Mutating a minibinder against a Campylobacter ArsR family regulator

The starting design is an 80-residue minibinder with three helices, and it leans mainly on the first and third to hold its target, an ArsR family transcriptional regulator from Campylobacter. All structures and changes in binding here are predicted, not measured.

Target sequence (possibly one domain of the protein): MEAILRAFLGKKYDIMKVLAENAGENGICLLTIAQVCELAKASKPTVIACFKELESKGVLKRLSNGCYEIVKYKS

Starting binder: SVENVLQLLKLIFKLLKSMKIDDKEIQRAISDVKDDYMDSVEEARKKNASEEEKQELVEYFYKKIENLVKMIKKYEDENQ

Predicted structure:
Amino acid sequence: MEAILRAFLGKKYDIMKVLAENAGENGICLLTIAQVCELAKASKPTVIACFKELESKGVLKRLSNGCYEIVKYKS
Amino acid sequence: SVENVLQLLKLIFKLLKSMKIDDKEIQRAISDVKDDYMDSVEEARKKNASEEEKQELVEYFYKKIENLVKMIKKYEDENQ
């Protein structure tokens, strides 16, 4: 099940999984870049690039250092 | 937990939707599955669906995403 997604998305999958696992019901993640690097076993440049991509696509929003929001679906 | 997986699926659909795939059938399939997912999750929330019912949604939509990824990979292979 996860193998196809991991093969397709690469490290992006691991990073997104960390975000989802650490999000509260409101979609707020209290994680620093360093913590994401450690949890996803990814380099800092990799995590920063992934976050920039997710932000540019409107999927993730940075509220402050160490505070990110997974943008909610519209009903 | 089930809620964490639902958040992950949301991220995956948003990412798939953002891909610039020049194939109308694939774009329509992504949109249709995403819309179905959003409607299904909202319905489950309104009726206070059980954890088992939510897990069934997760399994159903994982299979839908797997099929979308296979379509995308086939498209990429044929255009490379």

Binder helix 1 lies across the target's helical stretch from Tyr13 to Glu21, with binder Leu11 against a hydrophobic patch of target Met16, Val59 and Ile70. Helix 3 covers target Met1, Ile4, Leu5 and Phe8, while helix 2 touches target Tyr73. Mutations always refer to the binder.

Bearing Gln7→Phe, Lys10→Leu and Glu42→Arg, the first variant is predicted to bind more strongly than the start. Gln7 touches only target Ala20, whereas the phenyl ring also reaches Ala23, Gly27 and Lys72. Leu10 gives up the lysine's backbone hydrogen bond and packing with target Tyr73 and rests against Lys72. Position 42 has no lasting contact either way. Added nonpolar coverage is a plausible explanation, though the credit can't be divided. All three carry forward.

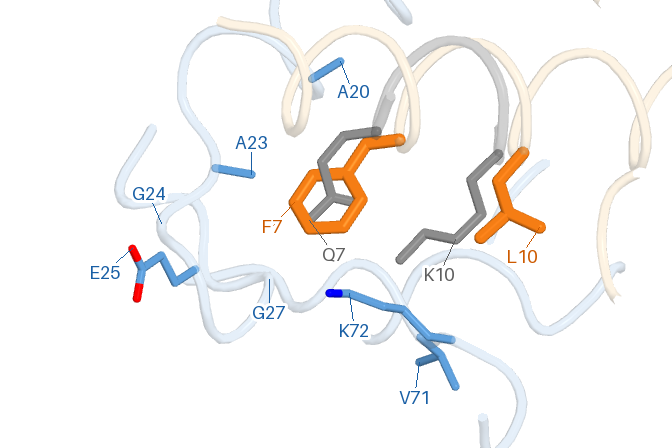
Gln7→Phe and Lys10→Leu near target Ala20, Ala23, Gly27 and Lys72, with old side chains gray, new ones orange and target residues blue. Here and below, any dashes link polar atoms that lie close in one sampled model; the text counts only contacts that most of the models share.

Lys17→Ala with Arg45→His may make the binder more potent than the best design so far, according to the prediction. Binder Arg45 sits close to target Lys72, two positive charges together, and a mostly neutral histidine probably relieves that repulsion. Neither new residue holds a steady contact, although binder Leu15 now touches target Glu53. Both mutations stay.

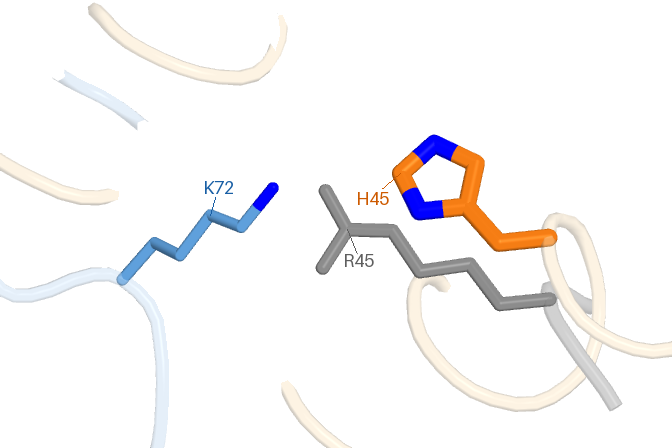
Arg45→His beside target Lys72.

The variant with Asn4→Tyr, Tyr62→Met and Glu66→Asp is a worse predicted binder than the best design so far. Tyr4 keeps target Glu21 but loses Ala20, Met62 keeps target Met1 but loses Leu5, and the shorter Asp66 hardly reaches target Ile4. Packing thins at every mutated site, so there is no single culprit. The set is dropped.

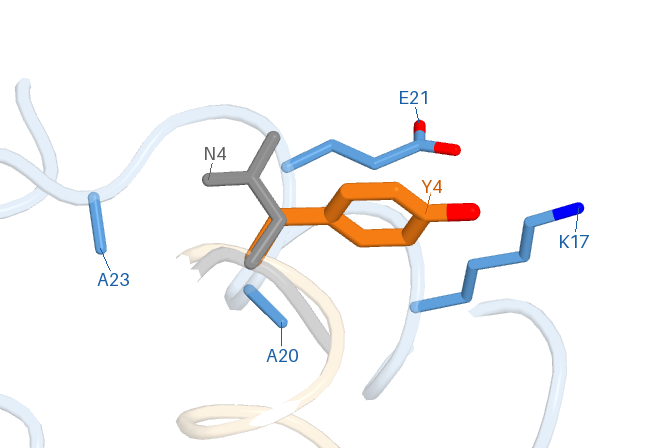
Asn4→Tyr near target Ala20 and Glu21.

In this model, Asn4→Ser plus Leu11→Thr appears to leave the binder worse at binding. Ser4 no longer reaches target Glu21, and Thr11 retains target Met16 and Val59 but loses Ile70. Threonine is smaller and more polar than leucine, so it probably fills that hydrophobic patch poorly. Neither is kept.

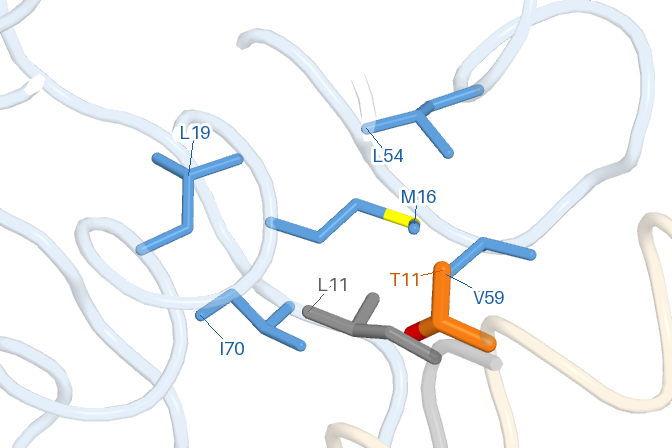
Leu11→Thr among target Met16, Val59 and Ile70.

For predicted binding, Leu11→Arg together with Val69→Ala is severely detrimental. No reliable pose emerges, so there are no new contacts to read. The likely trouble is a charge placed where leucine meets target Met16, Val59 and Ile70, perhaps compounded by trimming the valine that covers target Ile4 and Phe8. The pair is discarded.

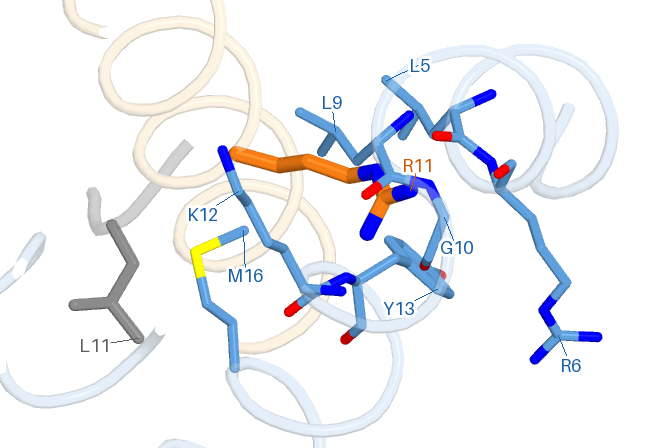
Leu11→Arg, with the variant laid onto the earlier design's pose, and target Leu9, Lys12, Tyr13 and Met16 drawn.

If Phe7→Ser, Leu11→Ile and Glu66→Ile go ahead, the best design so far is expected to be roughly matched. Ser7 retains only target Ala20 from the ring's broad footprint. Ile11 preserves the leucine's contacts, and Ile66 adds target Leu5 to Ile4. A gain on helix 3 may offset a loss on helix 1, or the ring may matter less than its footprint suggests. None is adopted.

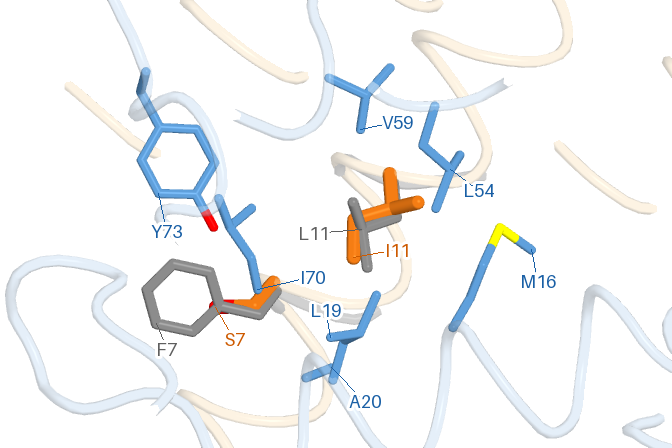
Phe7→Ser and Leu11→Ile near target Met16, Ala20, Val59 and Ile70.

With Asn4→Leu and Lys14→Phe, the binder is predicted to bind far less strongly, and it can't be placed with confidence. Asn4 lies against target Ala20 and Glu21, while Lys14 touches target Val59 and hydrogen bonds to the backbone of Val71. Phenylalanine can't donate that bond, which may contribute, but without a pose the cause stays open. Both are rejected.

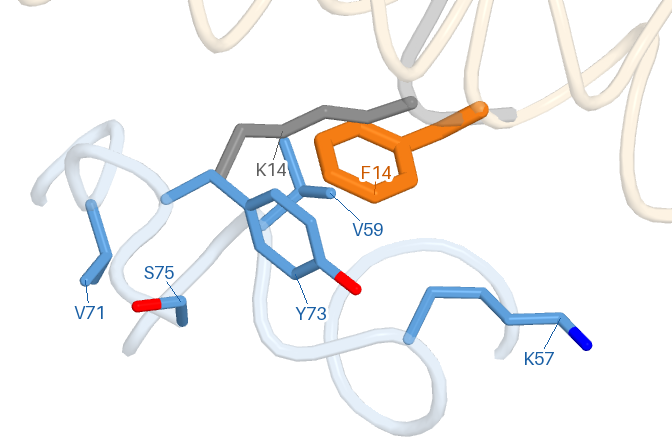
Lys14→Phe near target Lys57, Val59, Val71 and Tyr73.

Leu8→Met and Leu11→Ile may render the binder less potent in the model. Met8 keeps target Tyr13 and Lys17 but lets go of Met16, and this time Ile11 misses target Ile70. Binder Phe7 also loses target Gly27 and Lys72, and new backbone hydrogen bonds to target Tyr73 apparently don't compensate. Since Ile11 also appears in a neutral variant, its effect may depend on its neighbors. Both leucines remain.

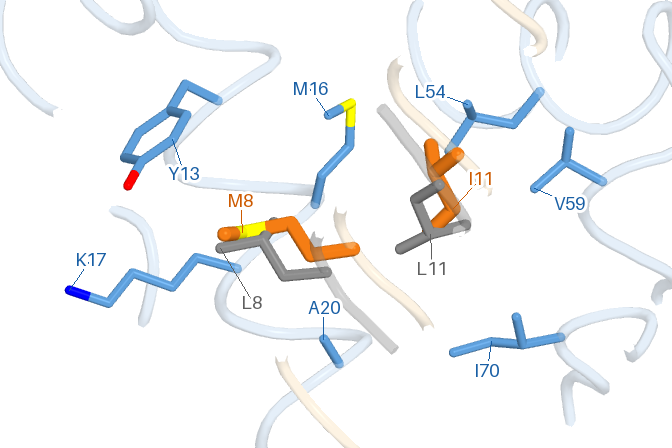
Leu8→Met and Leu11→Ile against target Tyr13, Met16, Lys17, Val59 and Ile70.

The Asn4→Gln, Leu15→Met variant is computed to be a better binder than the best design so far. Gln4 preserves the contacts with target Ala20 and Glu21, and its longer side chain adds a hydrogen bond to the Glu21 backbone. Met15 keeps target Met16 and Glu53 while trading Lys57 for Lys12 and Leu54, suggesting that a flexible chain settles well between those target helices. Both carry forward.

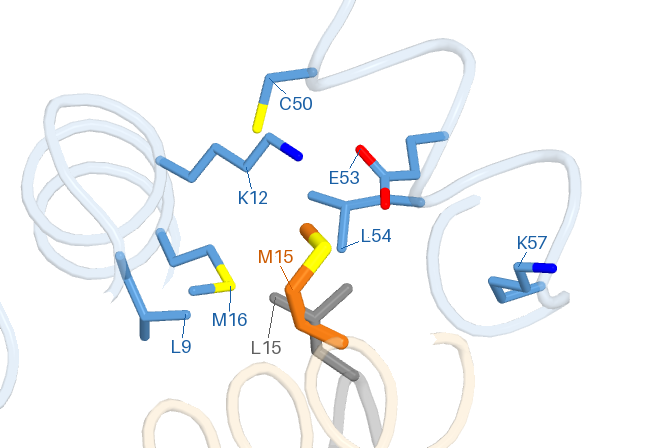
Leu15→Met among target Lys12, Met16, Glu53, Leu54 and Lys57.

In the model, Lys14→Leu with Met38→Phe appears to weaken binding. Leu14 keeps target Val59, and both new side chains press on target Tyr73, which Met38 only grazes. However, binder Leu10 loses target Val59 and Tyr73, and binder Leu11 loses target Leu54. The added packing may simply displace more useful contacts. The pair is left behind.

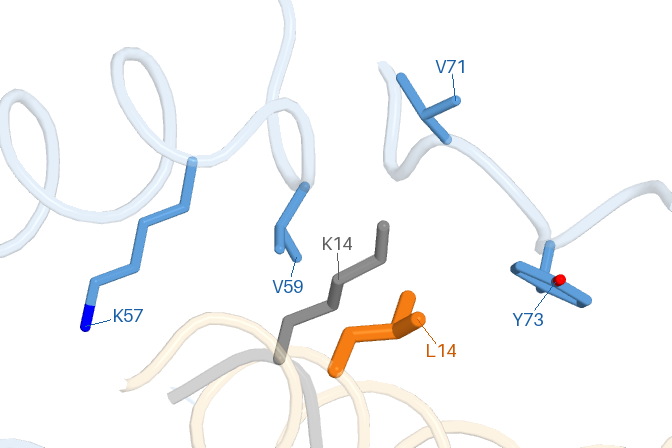
Lys14→Leu near target Val59 and Tyr73.

For binding to the target, Leu8→Phe, Tyr62→Met and Ile65→Gln are predicted to be beneficial together. Binder Phe8 keeps target Tyr13, Met16 and Lys17 and extends to Ala20. Met62 has no steady contact, and Gln65 still touches target Leu5. Nearby, binder Glu3 gains a salt bridge to target Lys72, and binder Gln4 a hydrogen bond to the target's Ala23 backbone. Met62 also appears in a weaker variant, so a better seated helix 1 seems the likelier explanation. All three are kept.

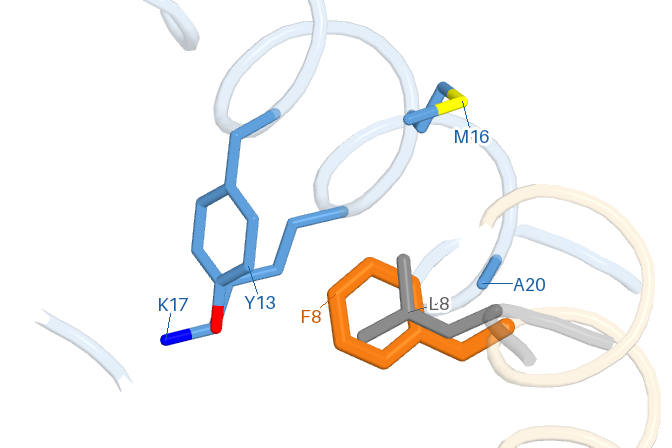
Leu8→Phe against target Tyr13, Met16, Lys17 and Ala20.

If Leu9→Val and Asp35→Asn are made, predicted binding stays about level with the best design so far. Neither position holds a steady contact before or after. Elsewhere, the binder's Glu3 salt bridge disappears while packing on target Leu9 and Tyr73 appears, with no evident net effect. Neither mutation is taken up.

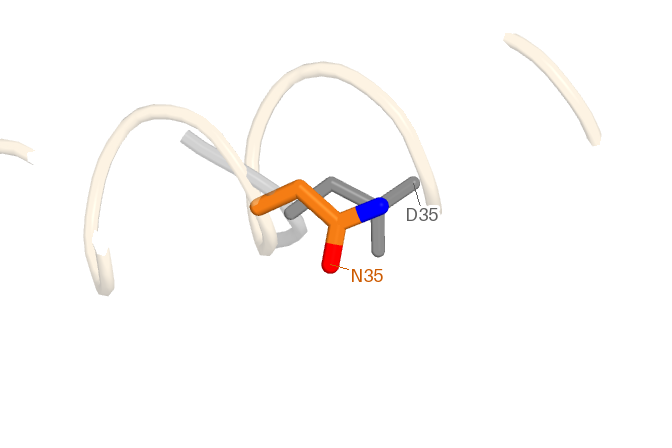
Asp35→Asn, with no target residue close enough to draw.

Bearing Glu3→Met and Met15→Phe, the binder is expected to bind less strongly. Met3 loses both the salt bridge to target Lys72 and the contact with Glu25. Phe15 keeps target Lys12 but exchanges Met16, Glu53 and Leu54 for Leu9 and Lys57. The preceding variant loses that bridge without penalty, which points tentatively to a poor fit for the rigid ring. Both are dropped.

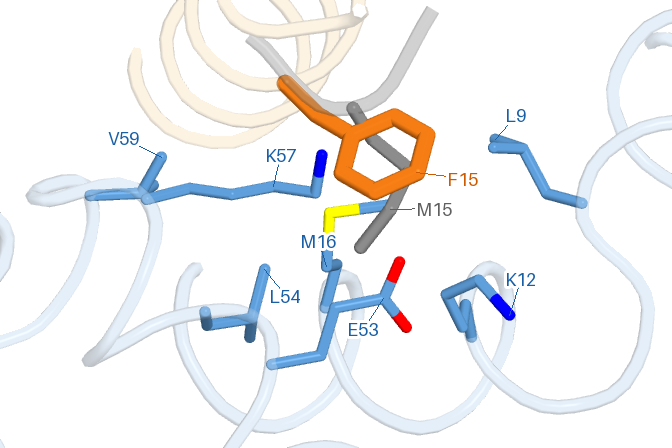
Met15→Phe among target Leu9, Lys12, Met16, Leu54 and Lys57.

Phe8→Leu with Lys73→Ile may leave the binder about equally potent, going by the prediction. Leu8 gives up target Ala20, while Ile73 keeps target Ile4 and adds the target's Phe8. The Glu3 salt bridge goes again. Helix 3 could be making up a small loss, but the ring at binder position 8 looks dispensable in this setting. The best design so far stands.

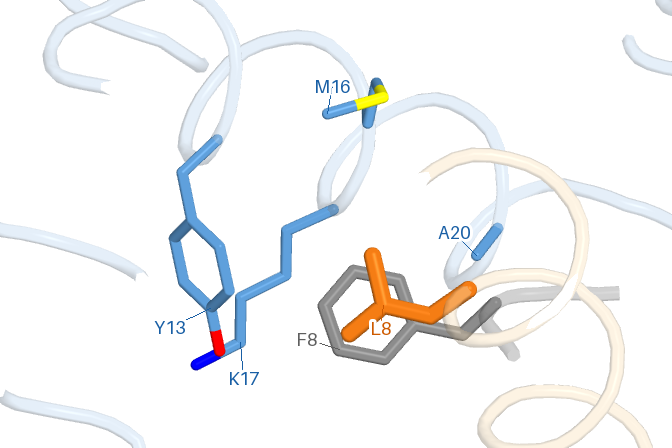
Phe8→Leu beside target Tyr13, Met16, Lys17 and Ala20.

The Leu10→Glu, His45→Tyr variant is a far worse predicted binder. Glu10 touches the same target Val59 and Lys72 as leucine, but without a salt bridge, so it may be paying to bury a charge. Tyr45 packs against target Lys72 and Tyr73 yet loses the hydrogen bond that His45 by now makes to Tyr73. The binder's Glu3 salt bridge and the Lys14 bond to the target's Lys57 backbone also vanish. Neither mutation is kept.

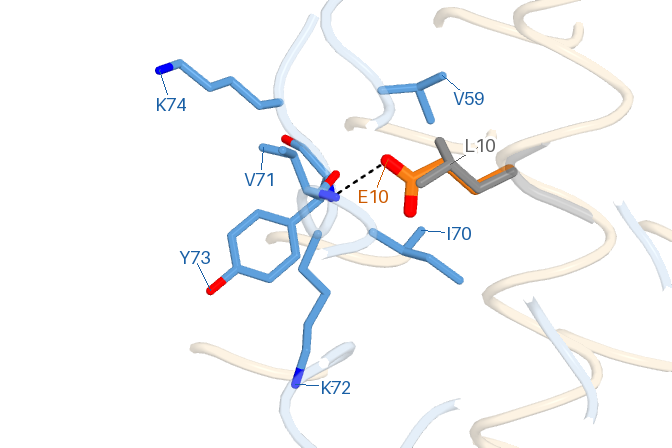
Leu10→Glu near target Val59, Lys72 and Tyr73.

In this model, Leu10→Phe and Leu11→Arg appear to leave the binder much worse at binding, with no trustworthy pose. Leu10 rests on target Val59 and Lys72, and Leu11 on target Met16, Leu54, Val59 and Ile70. Both variants containing Arg11 fare this way, which strongly suggests that the patch resists a charge, although the arginine is never tested alone. The pair is rejected.

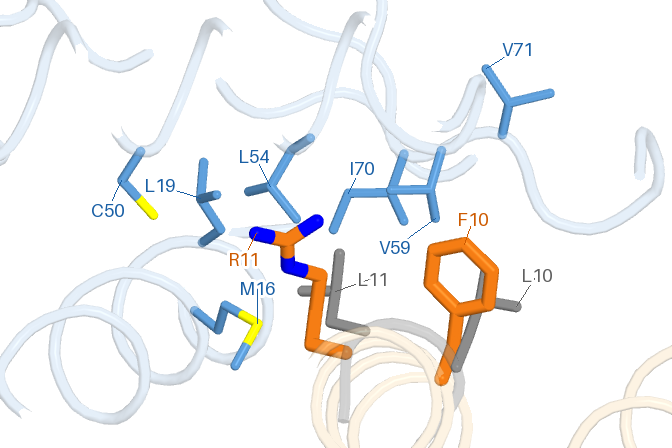
Leu10→Phe and Leu11→Arg, laid onto the earlier design's pose, near target Met16, Leu54, Val59 and Ile70.

The overall best is the variant that introduces Leu8→Phe, Tyr62→Met and Ile65→Gln. It also inherits Asn4→Gln, Gln7→Phe, Lys10→Leu, Leu15→Met, Lys17→Ala, Glu42→Arg and Arg45→His. Its modelled interface is confident, and its predicted binding is far better than the start's.

Final binder: SVEQVLFFLLLIFKMLASMKIDDKEIQRAISDVKDDYMDSVREAHKKNASEEEKQELVEYFMKKQENLVKMIKKYEDENQ

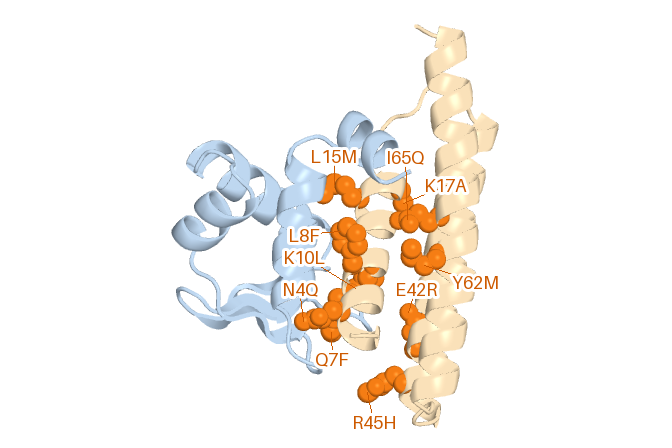
The final complex, with the target pale blue, the binder pale orange and side chains that differ from the start shown as orange spheres.

The predictions favor a binder whose first helix presents a continuous nonpolar face, bearing in mind that every mutation comes with others. Position 11 looks most demanding, with leucine suiting target Met16, Leu54, Val59 and Ile70. Around it, they favor leucine at 10, flexible methionine at 15, and phenylalanine or leucine at 8 over target Tyr13, Met16 and Lys17. Phenylalanine at 7 covers target Ala23, Gly27 and Lys72, though one variant manages without it. Helix 3 supplies further packing on target Ile4, Leu5 and Phe8, notably through binder Val69 and Ile72.

At the edges, the predictions favor hydrogen bonding side chains: binder Gln4 and Lys14 to the target backbone, and binder His45 to target Tyr73. The Glu3 salt bridge seems optional. They disfavor arginine or threonine at 11, glutamate at 10, phenylalanine at 15, hydrophobic replacements for Lys14, and a positive charge at 45 beside target Lys72.